User: How does this 63-residue minibinder sit on its target, a Hyphomicrobiales enzyme resembling the ribosomal protein S18 acetylase RimI?

Target: MEYLKATPEHDDILITHYLAIWNSYGTPPDHICFDARLKVHRFIEEGRQSRELATFIALDGATAAGSVSCQVHLSPYPDVLRQDVHKRGYIWSVFVEPAYRRQGISRLLTQLAVEHLRSVGCTAVVLHASEAGQPVYASLGFKPATEMRLTFGETSSEA

Starting design: SEEERQEMKEILFNALSNLAREMEELKRQAKSGDPADREEKEELFAVKAEIFEELMELLRRLG

In silico complex, binder last:
Amino acid sequence: MEYLKATPEHDDILITHYLAIWNSYGTPPDHICFDARLKVHRFIEEGRQSRELATFIALDGATAAGSVSCQVHLSPYPDVLRQDVHKRGYIWSVFVEPAYRRQGISRLLTQLAVEHLRSVGCTAVVLHASEAGQPVYASLGFKPATEMRLTFGETSSEA
Amino acid sequence: SEEERQEMKEILFNALSNLAREMEELKRQAKSGDPADREEKEELFAVKAEIFEELMELLRRLG
Repeated sequence: MEYLKATPEHDDILITHYLAIWNSYGTPPDHICFDARLKVHRFIEEGRQSRELATFIALDGATAAGSVSCQVHLSPYPDVLRQDVHKRGYIWSVFVEPAYRRQGISRLLTQLAVEHLRSVGCTAVVLHASEAGQPVYASLGFKPATEMRLTFGETSSEA
Repeated sequence: SEEERQEMKEILFNALSNLAREMEELKRQAKSGDPADREEKEELFAVKAEIFEELMELLRRLG
């Protein structure tokens, strides 16, 4: 198993894994935008330019066993604190192919993402944990934080 | 590629350096802290030590 930091040559892996996460949640295909792959590609390109976006990939020969993406997290509120005491990183798109699960791959990929975010000056790292992923993140020293959610109707899709 | 391998080595080296520094700080805090804080610091130290060993193994595999 090889671990590497993604280059633009790996973008199809990143895009495929991100969409596979939504599929794994049972997301109806008609909830996915027709241009979803283009949207993800643009998000990745912009993130590398402006948000320190990095992706780490686990390769088994030519097979992409898993990936984790991360970036500096932009606040949805005014950013009034100094960056040396308050700069949040965000980990997203944690995906491991079913055949490669329970081998510690997501844990190692997440560790690499945490260290990237530290290296770019983040003071904290946040993620939105699935129930299945929560033991892995706890083993890395993540602690639960509060998000409260109110859903309008049964036709919405949620991560 | 040799470039990807060297980039990963640098990432791993920096990560190991940061973990070592944090582990030393946790050890210092556990010695001087409140008993409740001591147990938390020791648990976090153990987590970081496990991560450190895993990253050392990845670095070793890269040669």

Expert: All structures and outcomes here are computed predictions, untested by experiment. The binder lays two helices against the target. On the first, M8 and I11 cover a patch formed by target Y3, L4, K5, F56 and L112, while E7 and E22 form salt bridges with target K5 and R118. On the second, V47, I51 and L58 run from target S139 and L140 past Q111 to Y3, and binder E50 and E54 both pair with target R107.

Each variant is built on and compared with the incumbent, the best design so far.

User: What does R60K do?

Expert: Binder R60, on the second helix, has no lasting contact with the target. The variant scores level with the starting design, which stays the incumbent. Lysine keeps the positive charge and likewise finds no partner.

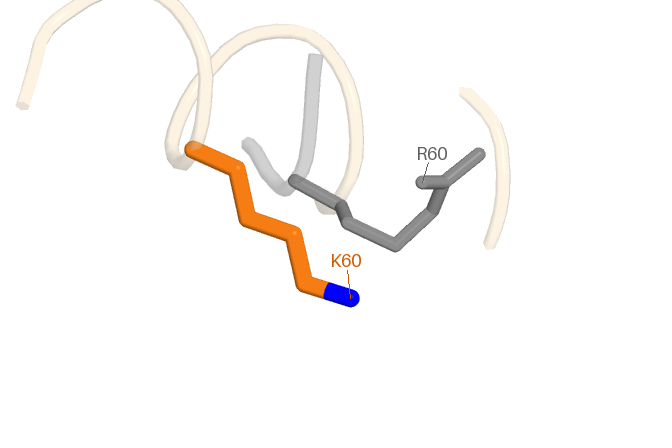
R60K, with the old side chain gray and the new one orange; target residues, blue in other close-ups, are too distant to appear. Dashes in these pictures mark polar contacts in a single prediction; the discussion ignores those that don't recur across predictions.

User: And E4Y?

Expert: Binder E4, early in the first helix, only grazes target L4, T7 and H10. Predicted binding is essentially unchanged, so E4 stays. The tyrosine rests against target T7 and H10 and hydrogen-bonds to E9, but added contacts at this edge apparently bring little.

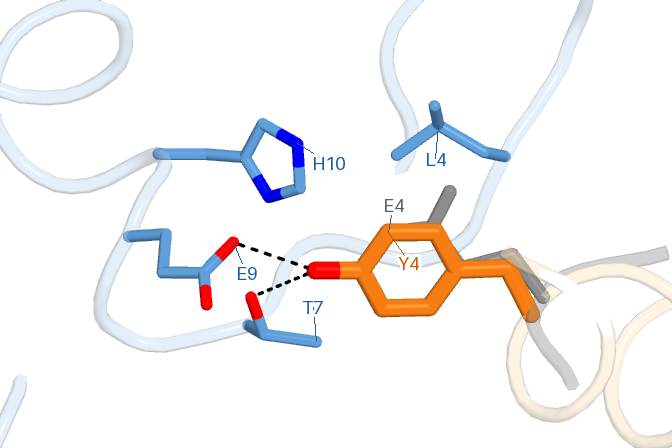
E4Y beside target L4, T7, E9 and H10.

User: What about E40D?

Expert: Binder E40, on the second helix, just reaches target K143. The variant scores about the same and is set aside. The shorter aspartate has no stable target contact, which suggests the brush with K143 matters little.

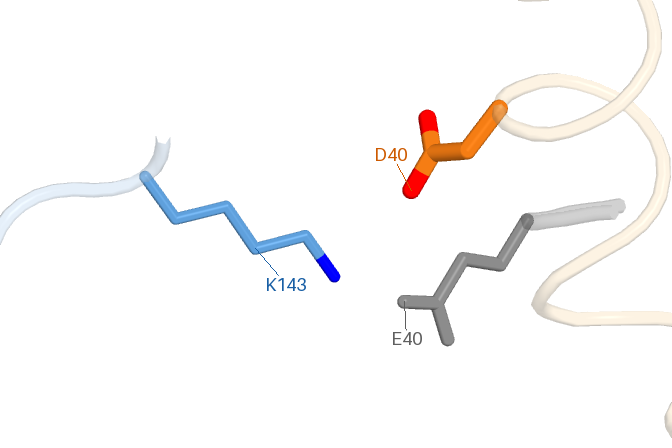
E40D near target K143.

User: What if A15S, E50R and L58E come together?

Expert: Binder A15 lies against target E115, binder E50 pairs with target R107, and binder L58 leans on target Y3. This variant is predicted to bind worse and is dropped. The model cannot place it reliably, so its contacts are unknown. An arginine facing target R107 could be repelled, and the other substitutions make packing positions more polar, but their effects cannot be separated.

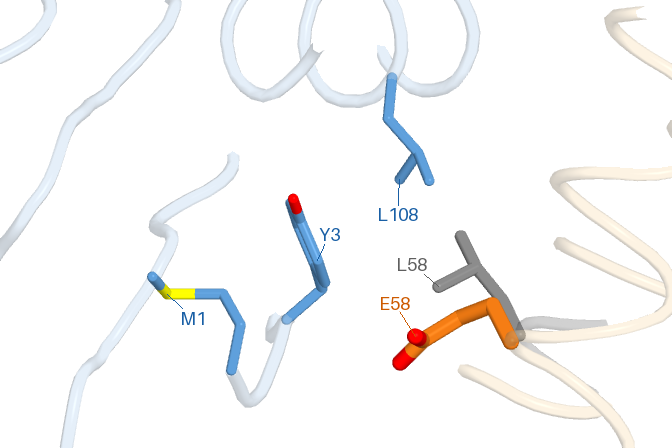
L58E with target M1, Y3 and L108.

User: How about E7P, N18L and E54A?

Expert: Binder E7 forms a salt bridge with target K5, binder N18 touches target R118, and binder E54 meets target R107 and L108. By the model, the variant is far less likely to bind, and the incumbent stands. No dependable pose emerges. Removing the acids sacrifices charge pairing, and proline may disrupt the first helix, though no single substitution can be blamed.

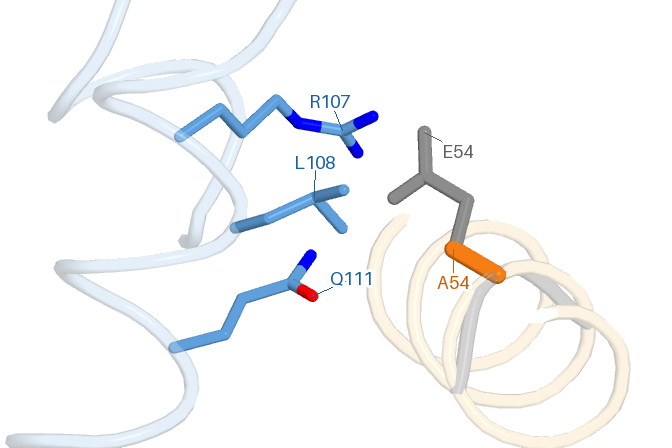
E54A with target R107, L108 and Q111, the variant overlaid on the earlier design's pose.

User: And E7K, M8S and E54S?

Expert: Binder E7 and E54 have those same partners, and binder M8 nestles among target Y3, L4 and L112. The combination scores below the incumbent and is discarded. Its placement is uncertain. Plausibly, lysine repels target K5 and the small serines give up packing, but the substitutions are only judged as a group.

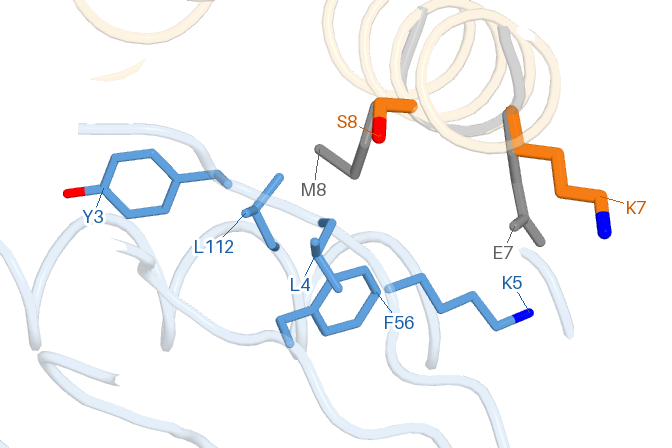
M8S and E7K overlaid on the earlier design's pose, with target Y3, L4, K5, F56 and L112.

User: What happens with L55F?

Expert: Binder L55, on the second helix, hardly reaches target Q111 and L112. The substitution is predicted to strengthen binding greatly, and this variant becomes the incumbent. Phenylalanine presses against target L108, Q111 and L112, so the larger ring probably fills a mostly hydrophobic space that leucine leaves open. Binder L44 also gains contact with target L140, while binder E54 loses its salt bridge to target R107.

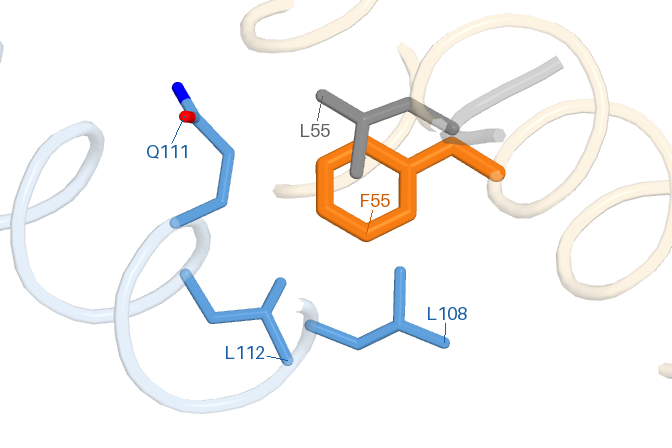
L55F with target L108, Q111 and L112.

User: With F55 in place, what does L58Q do?

Expert: Binder L58 rests on target Y3. The variant roughly ties with the incumbent, so leucine stays. Glutamine keeps that contact and hydrogen-bonds to the backbone of target M1 and Y3, but binder K48 loses its hydrogen bonds to target Q111 and the L140 backbone. The gains and losses may cancel.

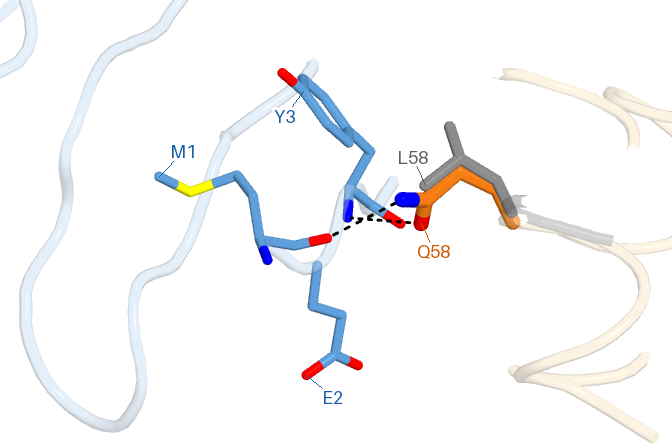
L58Q beside target M1, E2 and Y3.

User: And E4Q?

Expert: Binder E4 now touches target T7 and lies near the similarly charged target E9. The model sees no real difference, and the substitution is not kept. Glutamine holds the T7 contact without the charge, suggesting that the repulsion costs little.

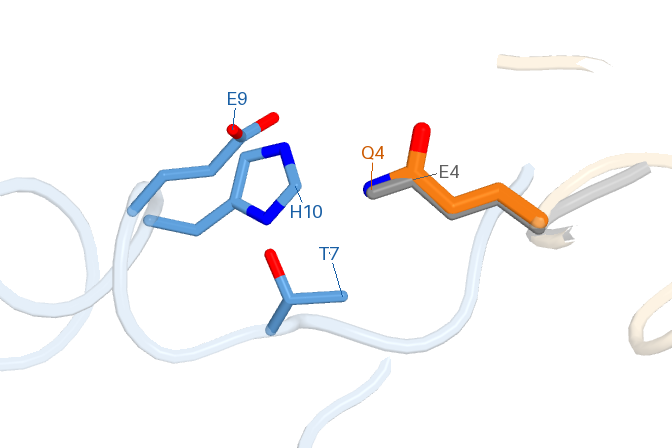
E4Q with target T7, E9 and H10.

User: What about R61V?

Expert: Binder R61, near the end of the second helix, skims target M1. Valine is predicted to weaken binding, so arginine remains. The new residue has no steady partner, and binder I51 loses contact with target R107 and L108. Valine is a poor helix former and might unsettle this segment, although the contacts do not establish why I51 is affected.

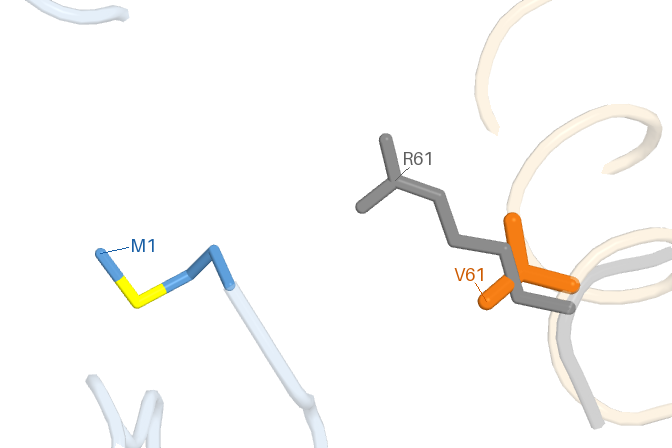
R61V near target M1.

User: How does E54L fare?

Expert: In the incumbent, binder E54 sits against target L108. The variant scores far below it and is rejected. Leucine still meets L108, but binder I51 again loses its hold on target R107 and L108. The local contact does not explain so large a drop; perhaps a polar side chain here helps keep the helix seated.

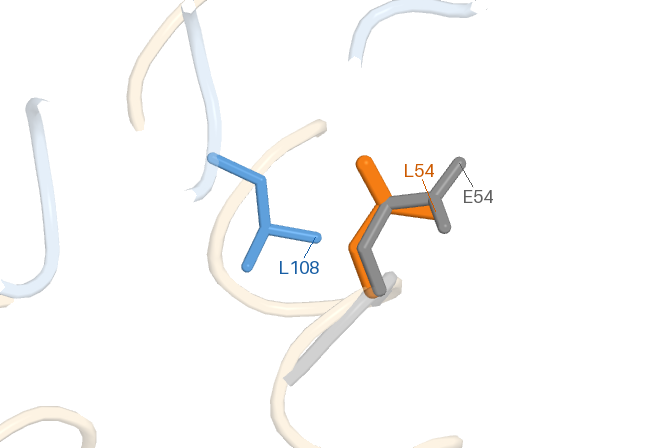
E54L beside target L108.

User: What of E4R, M8E and L19R together?

Expert: All are on the first helix. Binder E4 touches target T7, binder M8 contacts target Y3, L4 and L112, and binder L19 grazes target Q111. The set is predicted to destabilize the complex severely and is not adopted. The model finds no convincing arrangement. Putting a charge into the hydrophobic surroundings of position 8 is one possible cause, but the arginines may contribute too.

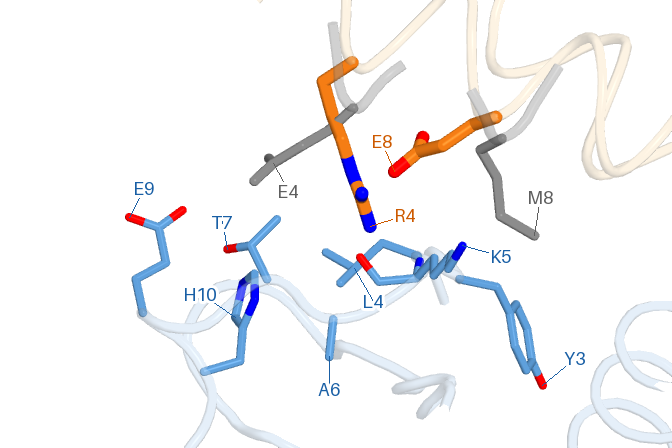
M8E and E4R overlaid on the earlier design's pose, with target residues including Y3, L4, T7 and E9.

User: And L44I?

Expert: Binder L44, on the second helix, lies over target L140 and G141. This variant is predicted to bind better and takes over as the incumbent. Isoleucine touches only G141, while binder K48 now packs against target L140 and binder V47 reaches target R107. The different branching may let these neighbors settle closer, even though binder K41 ends up near the like charge of target K143.

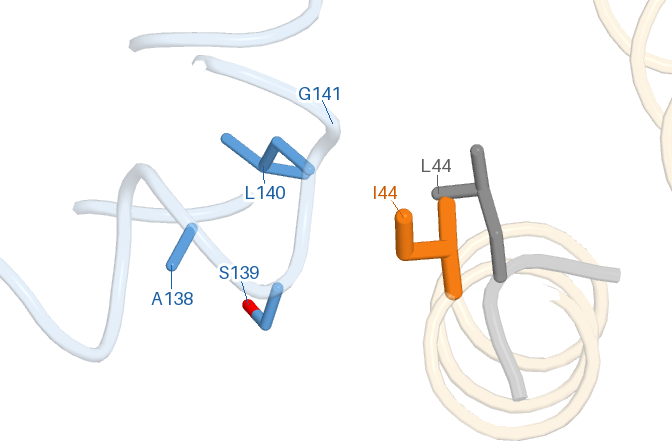
L44I with target A138, S139, L140 and G141.

User: What do I11F, E22D and L58M do on top of I44 and F55?

Expert: Binder I11 contacts target K5 and F56, binder E22 pairs with target R118 close to E115, and binder L58 meets target Y3. The variant scores above the incumbent and replaces it, carrying all three substitutions forward. Binder F11 spreads across target F56, L112, E115 and H116, while D22 and M58 keep their predecessors' contacts. Binder M8 comes away from target Y3 and L4. The ring's broader packing is a plausible explanation, but no variant isolates it.

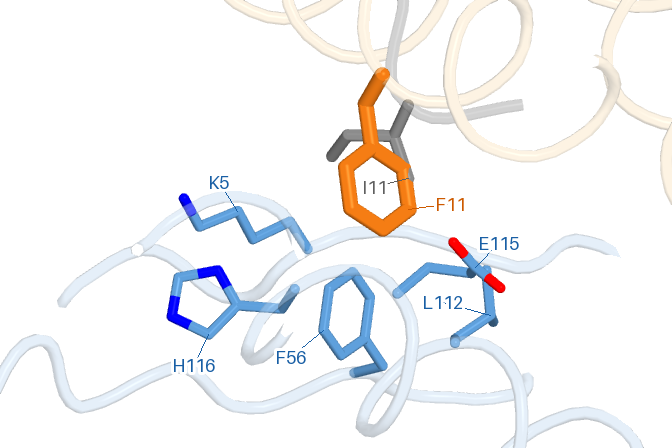
I11F among target K5, F56, L112, E115 and H116.

User: What about E54R?

Expert: Binder E54 still lies against target L108. Predicted binding holds steady, and glutamate is retained. Arginine makes the same contact despite its opposite charge. Taken with E54L, this suggests that the position needs a long, polar side chain more than a particular charge.

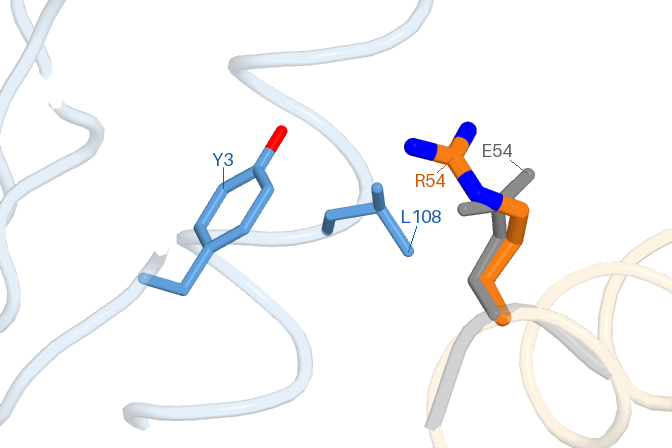
E54R with target Y3 and L108.

User: And E4N?

Expert: In this incumbent, binder E4 only brushes target T7. The variant is about as likely to bind, by the model, so nothing changes. Asparagine touches T7 just as lightly, consistent with a peripheral position that also tolerates tyrosine and glutamine.

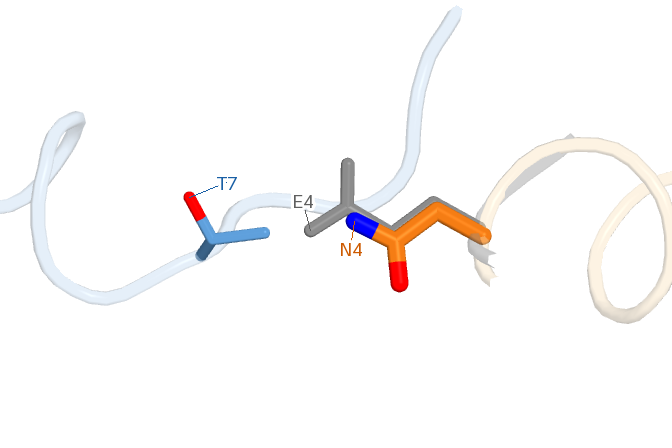
E4N near target T7.

User: What does I51Q do?

Expert: Binder I51, on the second helix, is tucked against target R107, L108 and Q111. The variant is predicted to bind far worse, and isoleucine stays. Glutamine retains only Q111. Binder N18 also loses a hydrogen bond to target E115, and binder L19 leaves target Q111, although binder M8 regains target Y3 and L4. A polar amide probably suits this central spot poorly and shifts how both helices sit.

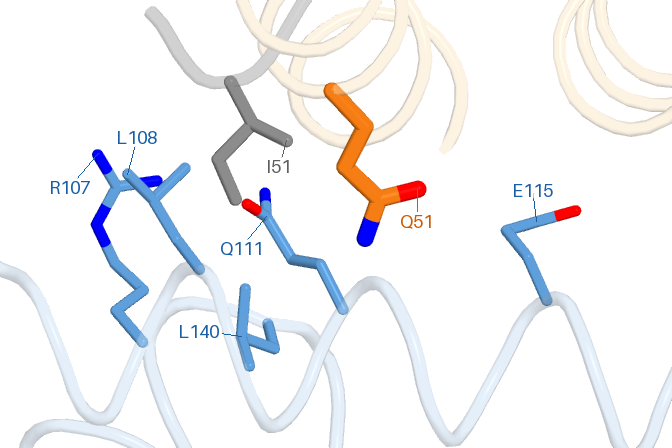
I51Q with target R107, L108, Q111, E115 and L140.

User: Which design is best overall?

Expert: The one carrying I11F, E22D, L44I, L55F and L58M. It scores far above the starting design, and its interface is predicted with confidence.

Final design: SEEERQEMKEFLFNALSNLARDMEELKRQAKSGDPADREEKEEIFAVKAEIFEEFMEMLRRLG

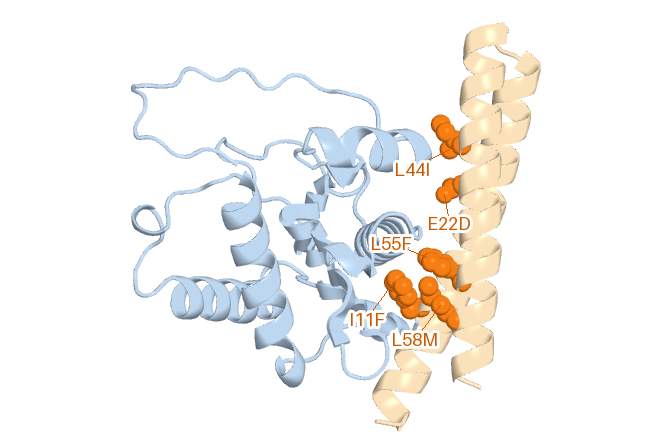
The final complex, with the target pale blue, the binder pale orange and side chains that differ from the start as orange spheres.

User: So what does this target want from a binder?

Expert: The predictions favor hydrophobic packing along the target helix that runs through R107, L108, Q111 and L112. The clearest evidence is for isoleucine at binder position 51 and phenylalanine at 55. Isoleucine is preferred to leucine at 44, beside target G141. An aromatic ring at 11, reaching target F56 and H116, also looks suitable, though it is only assessed alongside other substitutions.

Around that core, the favored model has polar partners: binder E50 and D22 pair with target R107 and R118, and binder N18, K48 and R61 hydrogen-bond to target E115, Q111 and the M1 backbone, respectively. Binder position 54 appears to suit a long polar residue of either charge, and 58 accepts leucine, glutamine or methionine against target Y3. The substitutions tried at 4, 40 and 60 make little difference.

The predictions argue against glutamine at binder position 51, leucine at 54 and valine at 61. More tentatively, since these changes come in groups, they discourage proline in the first helix, a small polar or charged residue at 8, and positive charges at 7 and 50, facing target K5 and R107.